The target was the integration host factor-like helix-two turn-helix domain-containing protein.

Target sequence: MVLKDLSDEDRAKARAKALEARTRRASIKNEFATGNLTISQILELVPSDEAVGRLRVGELLEALPGVGTVRASTIMHKLGISESRRMRGLGRKQKNALTEYFSTDSKSNSRAR

Starting antibody Fv, with heavy (HC) and light (LC) chains each numbered sequentially: VH: EVQLVQSGAEVKKPGASVKVSCKASGYTLTDDYMYWVRQAPGQGLEWIGEILTDTGETNFNEKFKSRATLTVDTSTSTAYLELSSLRSEDTAVYYCARGDRYEYWGQGTLVTVSS VL: DIQMTQSPSSLSASVGDRVTITCKASQNIKKYLAWFQQKPGKAPKGLIRSASILQSGVPSRFSGSGSGTDFTLTISSLQPEDFATYYCQQREDDVLTFGQGTKVEIK

Folding the sequences together gives this model.
Amino acid sequence: MVLKDLSDEDRAKARAKALEARTRRASIKNEFATGNLTISQILELVPSDEAVGRLRVGELLEALPGVGTVRASTIMHKLGISESRRMRGLGRKQKNALTEYFSTDSKSNSRAR
Amino acid sequence: EVQLVQSGAEVKKPGASVKVSCKASGYTLTDDYMYWVRQAPGQGLEWIGEILTDTGETNFNEKFKSRATLTVDTSTSTAYLELSSLRSEDTAVYYCARGDRYEYWGQGTLVTVSS
Amino acid sequence: DIQMTQSPSSLSASVGDRVTITCKASQNIKKYLAWFQQKPGKAPKGLIRSASILQSGVPSRFSGSGSGTDFTLTISSLQPEDFATYYCQQREDDVLTFGQGTKVEIK
Repeated sequence: MVLKDLSDEDRAKARAKALEARTRRASIKNEFATGNLTISQILELVPSDEAVGRLRVGELLEALPGVGTVRASTIMHKLGISESRRMRGLGRKQKNALTEYFSTDSKSNSRAR
Repeated sequence: EVQLVQSGAEVKKPGASVKVSCKASGYTLTDDYMYWVRQAPGQGLEWIGEILTDTGETNFNEKFKSRATLTVDTSTSTAYLELSSLRSEDTAVYYCARGDRYEYWGQGTLVTVSS
Repeated sequence: DIQMTQSPSSLSASVGDRVTITCKASQNIKKYLAWFQQKPGKAPKGLIRSASILQSGVPSRFSGSGSGTDFTLTISSLQPEDFATYYCQQREDDVLTFGQGTKVEIK
């Protein structure tokens, strides 16, 4: 009986899924940084994309040009969002605040196009 | 003052279920997680799972996923952990904890599983 | 699951000593590590979040450092009330895991 072989296959599948999710999140961060995706469009992906749902809000903000750890933390504090919060963990008020912050009138000014 | 107050100690037989309550006062159960952690006598801390109180969305330690249910009643500001098919190794103090930063902990609920 | 290994498992130190506890993750957890203090018969108390951010009301003698896989909790001048068990926890994964704990005893 080769229960070990089934376990090894399961571990390999888990590693591949984790890599795929990390790659997906990196792609989303890049699209946000370059203005190819807006915060609203990313939020719309959350219900159907597990990797996007697991993306940390702070890490997404840090992808923006000119936004480092301190500035991302400042933005999140102003919006009432914990520093460890994931996209899927945003409540309605937090989603609205985040979307409003990055509207075309926003002083946060990390240019989305 | 922010408080999480848990239900009292329970004694259960193997195969039974237990439902532990965690009532929040001093703030509103919205837009944040409620976490559940247990500690067997003389042992370390073990994470059971979490529930986002706004949406009801849950994540579990796989060890508990088939036996644990997390719910929230926002009208009473109370979170619940139900654990079914109890075994003697489920004897532990069960804690609720509030917030991404684990700033608020309940006092703990001792669940003893014995025949 | 991400394994969290603390060292030492226990230590004895004198009041005023600098105490260092380490926590090692089995894979990269970035900065998503928390430290907790637990006294006998009490619920755990959060000390540090995101590797280095001190929780409200925690004395400044506590500090945390590290990122990736290697993390440190430091108590710069141990006080009698610091006798407790300390736990690290990773919060990078969906499944959160604790270290096994470090018991600090006052000589």

All structures and outcomes here were computed rather than measured.

The first design made LC R91L in CDR-L3, where the arginine had a backbone hydrogen bond to target Arg56. It improved predicted binding and became the current lead. Leucine kept that bond, while LC Asp94 lost a salt bridge to target Arg86. The contacts did not explain the gain, though removing a positive charge near target arginines may have helped.

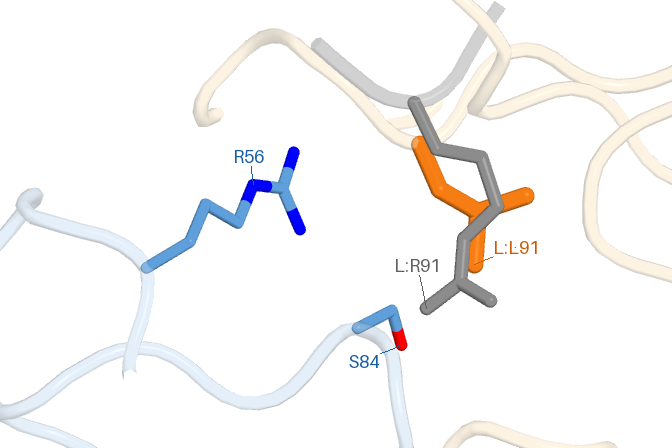
LC R91L beside target Arg56 and Ser84, with the old side chain gray, the new one orange and target residues blue. Each close-up shows one of several predicted models, with close polar atoms joined by dashes; some don't hold up in repeat predictions, and the text doesn't count them.

Design 2 combined HC L52Y, HC T55S and LC L91K. HC Leu52 had rested against target Gly89, HC Thr55 had no steady partner, and LC Leu91 had bonded to target Arg56. The modelled Fv bound less tightly than the current lead. HC Tyr52 hydrogen-bonded to target Arg88, but HC Asp31 lost contacts and LC Lys91 lost the backbone bond. Lysine may have suited its basic surroundings poorly.

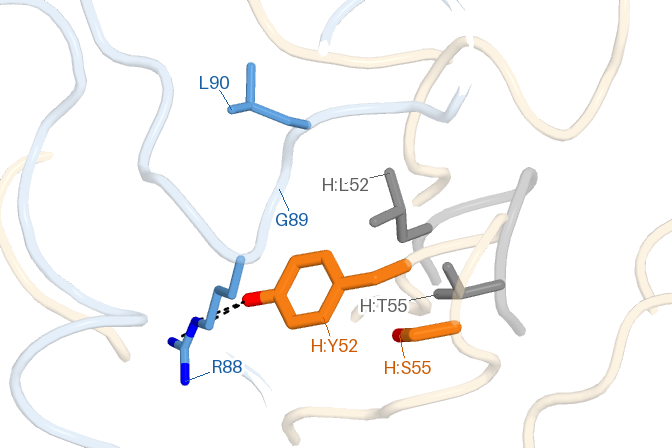
HC L52Y and T55S with target Arg88, Gly89 and Leu90.

Design 3 made HC D31E, HC D54W and LC D94S. Both HC aspartates had touched target Gly91 and bonded to the Arg92 backbone, while LC Asp94 had paired with target Arg54 and Arg88. This variant was predicted to bind far worse. No reliable pose emerged; losing acidic groups facing a basic surface was a plausible cause.

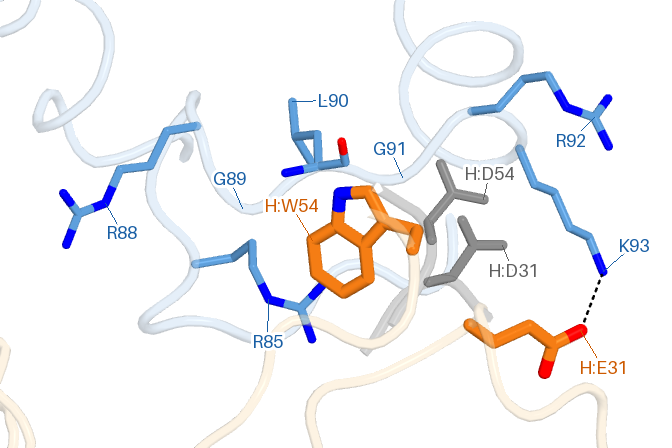
HC D31E and D54W with target residues including Arg85, Gly91 and Arg92.

Design 4 introduced HC D31T, LC R49H and LC E92D. HC Asp31 had contacted target Arg85 and Gly91 through Gln94. Framework residue LC Arg49 had formed a salt bridge with target Glu83, as had LC Glu92 with target Arg56 and Arg86. Predicted affinity declined from the current lead. The pose shifted, HC Thr31 touched only target Lys93, and the bridges to target Glu83 and Arg86 disappeared, perhaps because the replacements lacked charge or reach.

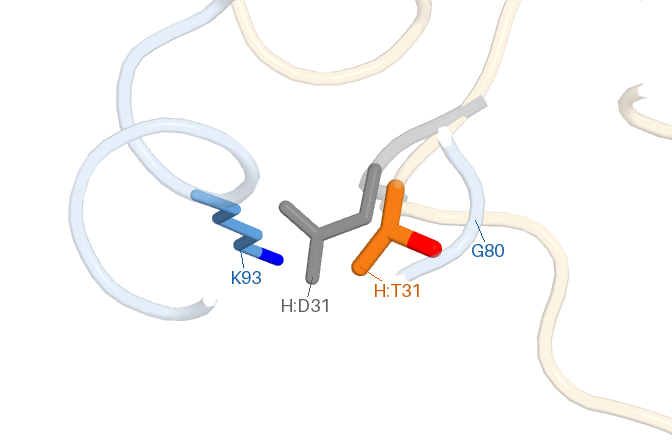
HC D31T near target Gly80 and Lys93, with the old binder overlaid on the new pose.

Design 5 carried HC Y33N, HC D100Q and LC E92R. HC Tyr33 had lain against target Arg85 and Gly89, HC Asp100 had paired with target Arg85, and LC Glu92 with target Arg56 and Arg86. In silico, it looked like a large downgrade. The Fv could not be placed confidently, possibly because the changes removed attraction to these arginines and added repulsion.

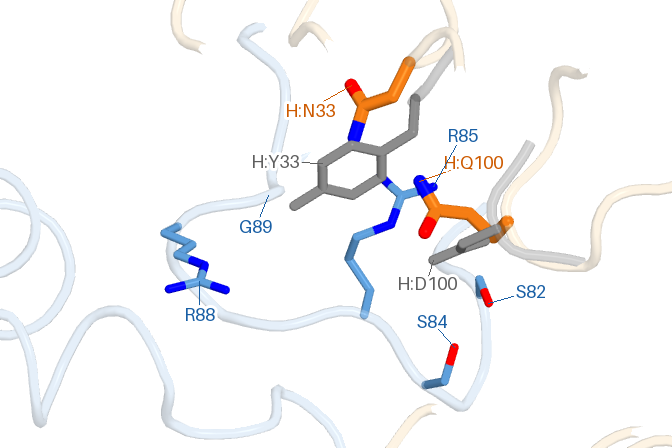
HC D100Q and Y33N overlaid on the earlier pose, near target Ser82, Arg85 and Gly89.

Design 6 tested HC L52Y alone, replacing the CDR-H2 leucine that touched target Gly89. The substitution worsened predicted binding. Tyrosine reached target Arg88 as well as Gly89 but formed no hydrogen bond, and HC Asp31 lost contacts with target Arg85, Gly91 and Arg92. The extra packing apparently did not repay that loss.

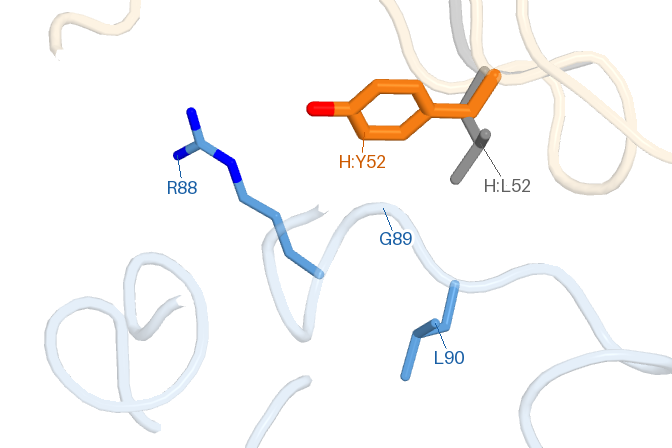
HC L52Y with target Arg88, Gly89 and Leu90.

Design 7 joined HC D100Q, LC Y32H and LC L91I. HC Asp100 had engaged target Ser82 and Arg85. LC Tyr32 had packed against target Arg56 and Ser84 and hydrogen-bonded to Glu59, and LC Leu91 had bonded to target Arg56. The modelled Fv bound far less tightly. It had no dependable pose, perhaps because contacts on both chains were disturbed together.

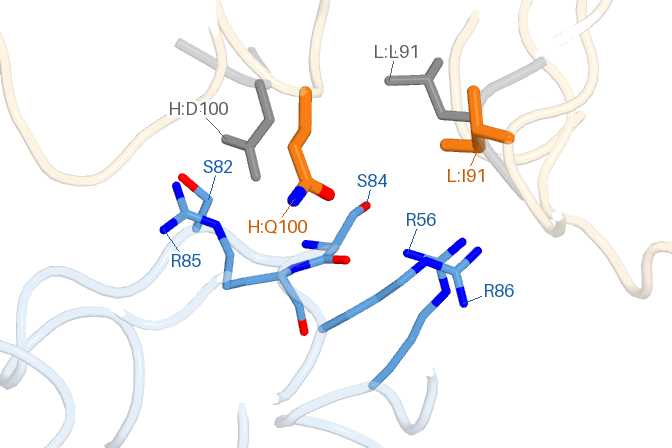
HC D100Q and LC L91I with target residues including Arg56, Ser82 and Arg85.

Design 8 made HC D54E, LC K30N and LC Y32F. HC Asp54 had contacted target Gly91 and Arg92, while both CDR-L1 residues had made polar contacts with target Glu59. The variant was expected to bind far worse. No trustworthy pose was found, though the loss of the lysine charge and tyrosine hydroxyl could have contributed.

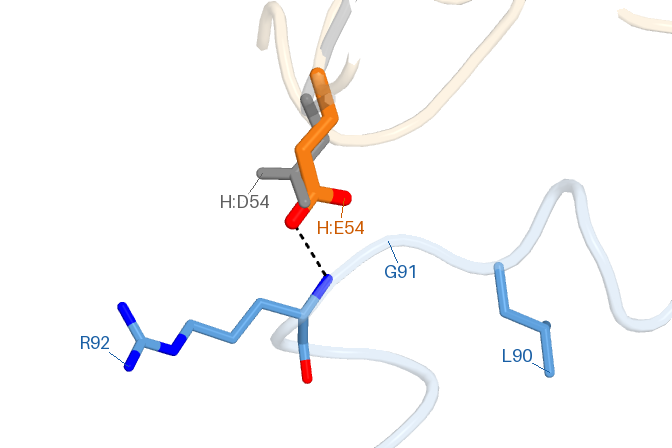
HC D54E with target Leu90, Gly91 and Arg92.

Design 9 combined HC R101T, LC Y32W and LC L91Q. HC Arg101 in CDR-H3 had touched target Ser82 and paired with Glu83; both LC residues had contacted target Arg56. Computed affinity fell below the current lead's. LC Gln91 kept the backbone bond, and LC Trp32 added packing against target Glu83. However, HC Thr101 made no steady contact, and LC Lys30 and Trp32 no longer bonded to target Glu59. These polar losses may have outweighed the packing.

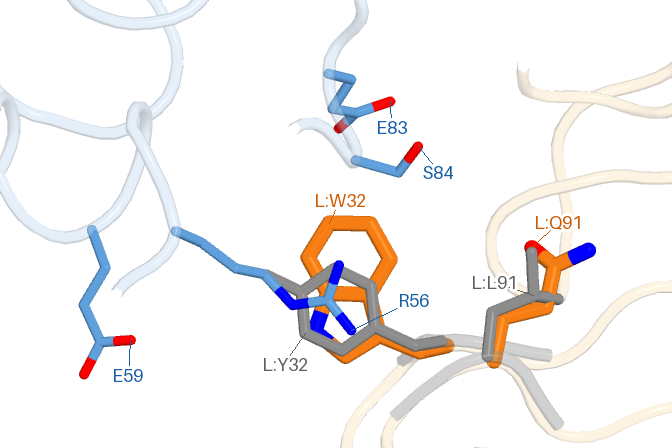
LC Y32W and L91Q with target Arg56, Glu59, Glu83 and Ser84.

Design 10 introduced HC R101Y, LC Y32D and LC D93K. HC Arg101 had paired with target Glu83, LC Tyr32 had bonded to target Glu59, and LC Asp93 had only grazed target Arg54 and Arg86. Computationally, this was a major downgrade. The pose was unresolved; placing aspartate near a glutamate and lysine near arginines may have caused repulsion.

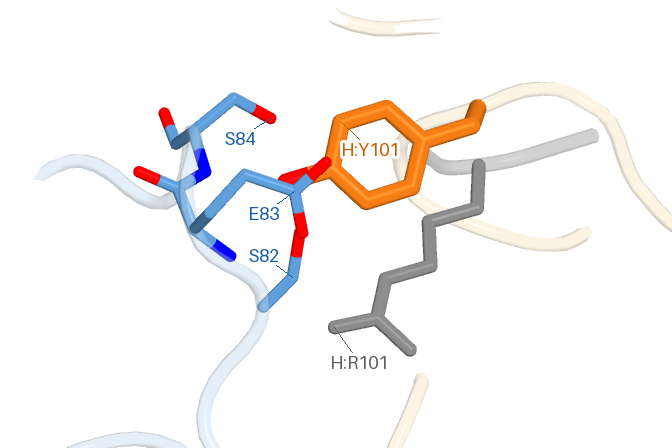
HC R101Y overlaid on the earlier pose, with target Ser82, Glu83 and Ser84.

Design 11 carried HC R101L, LC Y32F and LC E92Y, replacing polar partners of target Glu83, Glu59 and the Arg56–Arg86 pair, respectively. The combination sharply worsened predicted binding. No convincing pose remained, suggesting that more hydrophobic side chains could not collectively stand in for those salt bridges and hydrogen bonds.

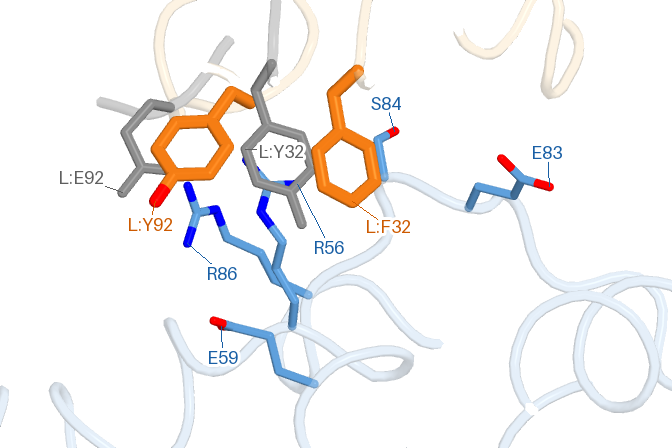
LC Y32F and E92Y with target residues including Arg56, Glu59 and Arg86.

Design 12 made HC E50D, HC N59G and LC L91T. Neither HC residue had a steady target contact, while LC Leu91 had its backbone bond to target Arg56. The modelled Fv bound much less tightly. Threonine kept that bond and the HC positions stayed out of contact, so the contacts left the decline unexplained.

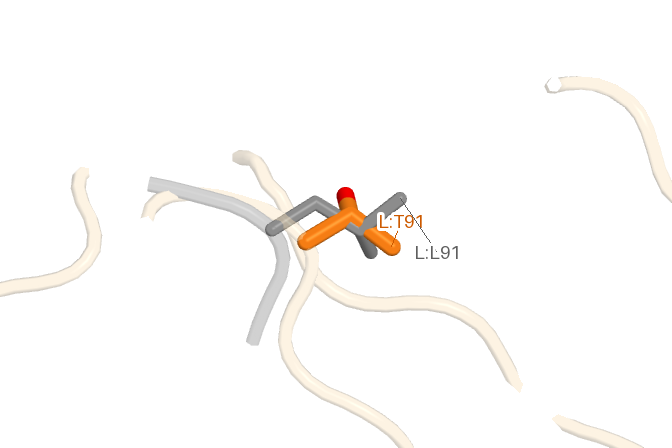
LC L91T, with no target residue near enough to draw.

Design 13 combined HC L52Y, HC E57T and LC L96P. HC Leu52 had touched target Gly89, HC Glu57 had brushed target Arg88, and LC Leu96 had no steady partner. The variant was predicted to bind better and became the current lead. HC Tyr52 packed against and hydrogen-bonded to target Arg88, while the other two new residues made no lasting contact. HC Thr30 gained a backbone bond with target Arg92, and HC Asp54 a salt bridge with target Lys95, perhaps offsetting losses at HC Asp31. Since HC L52Y alone had fared worse, the gain seemed to require one or both accompanying substitutions.

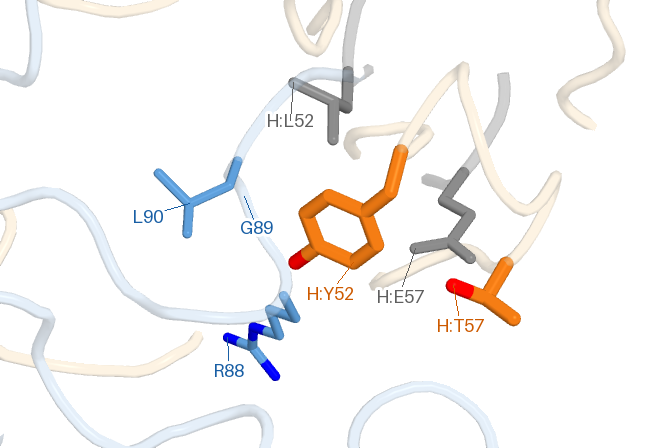
HC L52Y and E57T with target Arg88, Gly89 and Leu90.

Design 14 tested HC Y33T in CDR-H1, where the ring had lain against target Arg85 and Gly89. Predicted affinity dropped from the current lead. Threonine hydrogen-bonded to both residues instead, and HC Asp31 lost its bond to the target Lys93 backbone. Aromatic packing seemed more valuable here than the new hydrogen bonds.

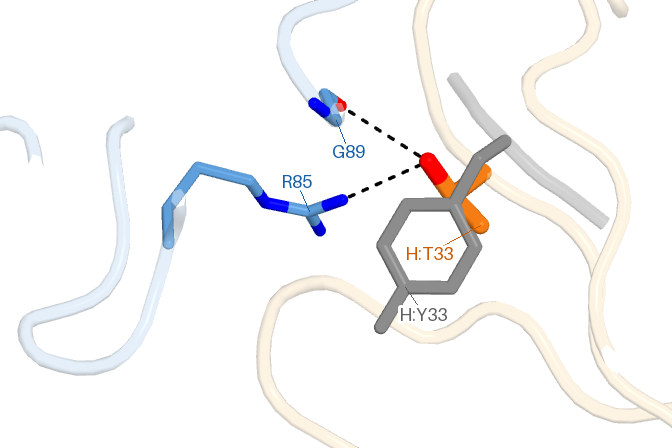
HC Y33T with target Arg85 and Gly89.

Design 15 made LC D93L, replacing an aspartate that had only grazed target Arg86. In silico, it looked like a severe downgrade. Leucine brushed target Arg56, the pose shifted, and target Arg85 traded its salt bridge with HC Asp32 for one with HC Glu50. A bulky hydrophobic residue may have unsettled CDR-L3, although its own contacts explained little.

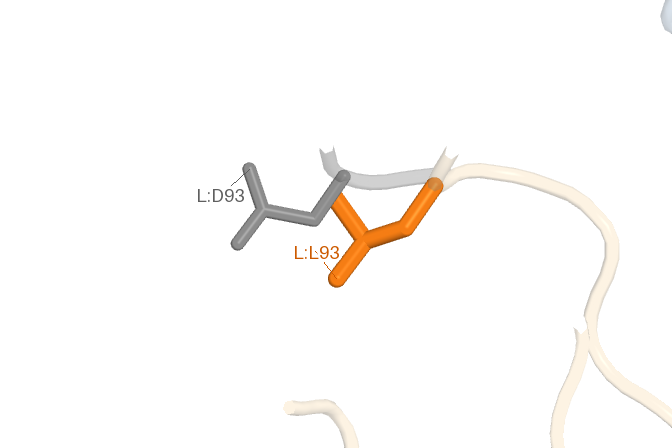
LC D93L, with no target residue near enough to draw.

Design 16 introduced HC T55S, LC D93G and LC V95T. HC Thr55 had lightly touched target Pro47 and Lys95, LC Asp93 had skimmed target Arg86, and LC Val95 had no steady contact. Together they improved predicted binding, and this design became the current lead. HC Ser55 and Thr57 settled against target Pro47, and LC Ser50 against target Glu83; neither new LC residue made steady contact. Closer packing may have helped, but no substitution could be credited individually.

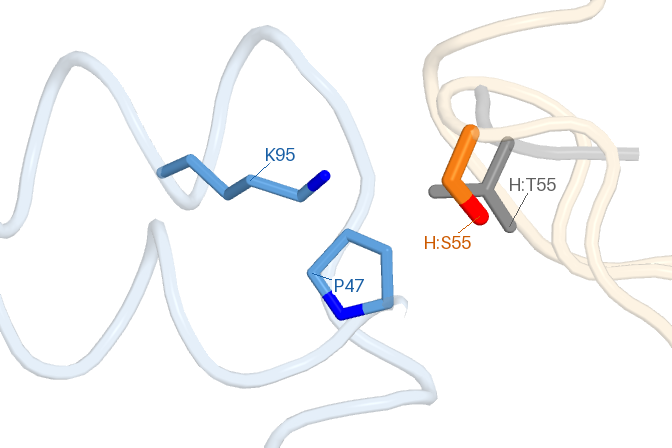
HC T55S with target Pro47 and Lys95.

Design 17 combined HC G99R, LC Y32V and LC L91R. HC Gly99 had no steady partner, LC Tyr32 had packed against target Arg56 and Ser84, and LC Leu91 had made backbone bonds to target Arg56 and Arg86. The modelled Fv bound far less tightly. It could not be placed reliably, possibly reflecting added positive charge and the loss of an aromatic ring.

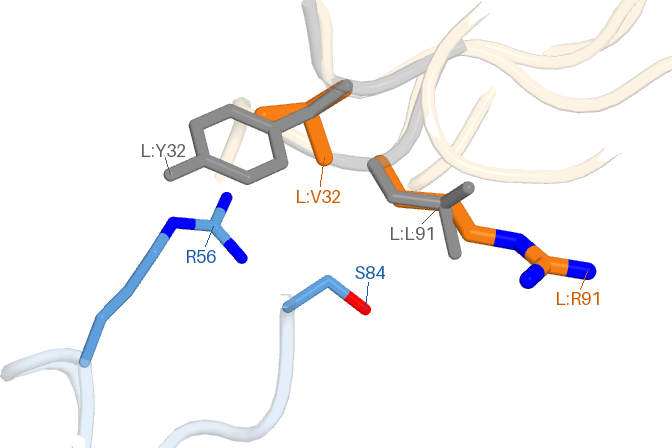
LC L91R and Y32V overlaid on the earlier pose, with target Arg56 and Ser84.

Design 16 was the best overall, with a confidently modelled interface and far better predicted binding than the start. It carried HC L52Y, T55S and E57T, plus LC R91L, D93G, V95T and L96P.

Final sequence: VH: EVQLVQSGAEVKKPGASVKVSCKASGYTLTDDYMYWVRQAPGQGLEWIGEIYTDSGTTNFNEKFKSRATLTVDTSTSTAYLELSSLRSEDTAVYYCARGDRYEYWGQGTLVTVSS VL: DIQMTQSPSSLSASVGDRVTITCKASQNIKKYLAWFQQKPGKAPKGLIRSASILQSGVPSRFSGSGSGTDFTLTISSLQPEDFATYYCQQLEGDTPTFGQGTKVEIK

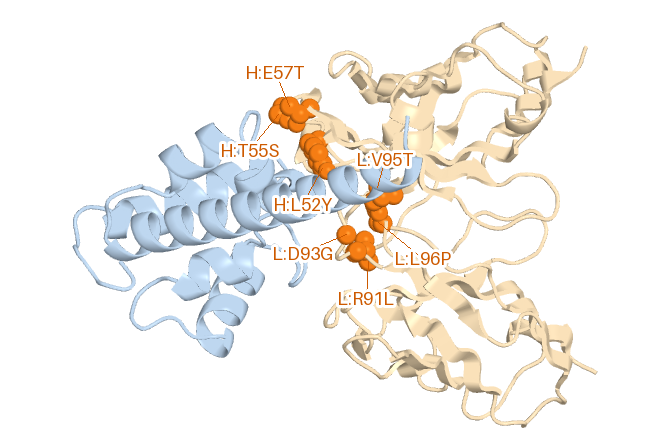
The final complex, with the target pale blue, the binder pale orange and side chains differing from the start as orange spheres.

The predictions favored acidic side chains facing the target's basic residues: HC Asp32 and Asp100 at target Arg85, HC Asp54 at target Arg92 and Lys95, LC Glu92 at target Arg56 and Arg86, and LC Asp94 at target Arg54 and Arg88. LC Arg49 supplied the opposite pairing with target Glu83. Tyrosine was favored at HC 33 and apparently at LC 32, though the latter was only changed in combinations. Tyrosine at HC 52 suited target Arg88 only in some backgrounds, and small polar residues at HC 55 and 57 fitted against target Pro47.

At LC 91, leucine was preferred to arginine. LC 93 accepted glycine in combination but not leucine alone. Overall, the predictions argued against stripping acidic partners, adding positive charge to CDR-L3, or assuming that a residue with little target contact was free to change.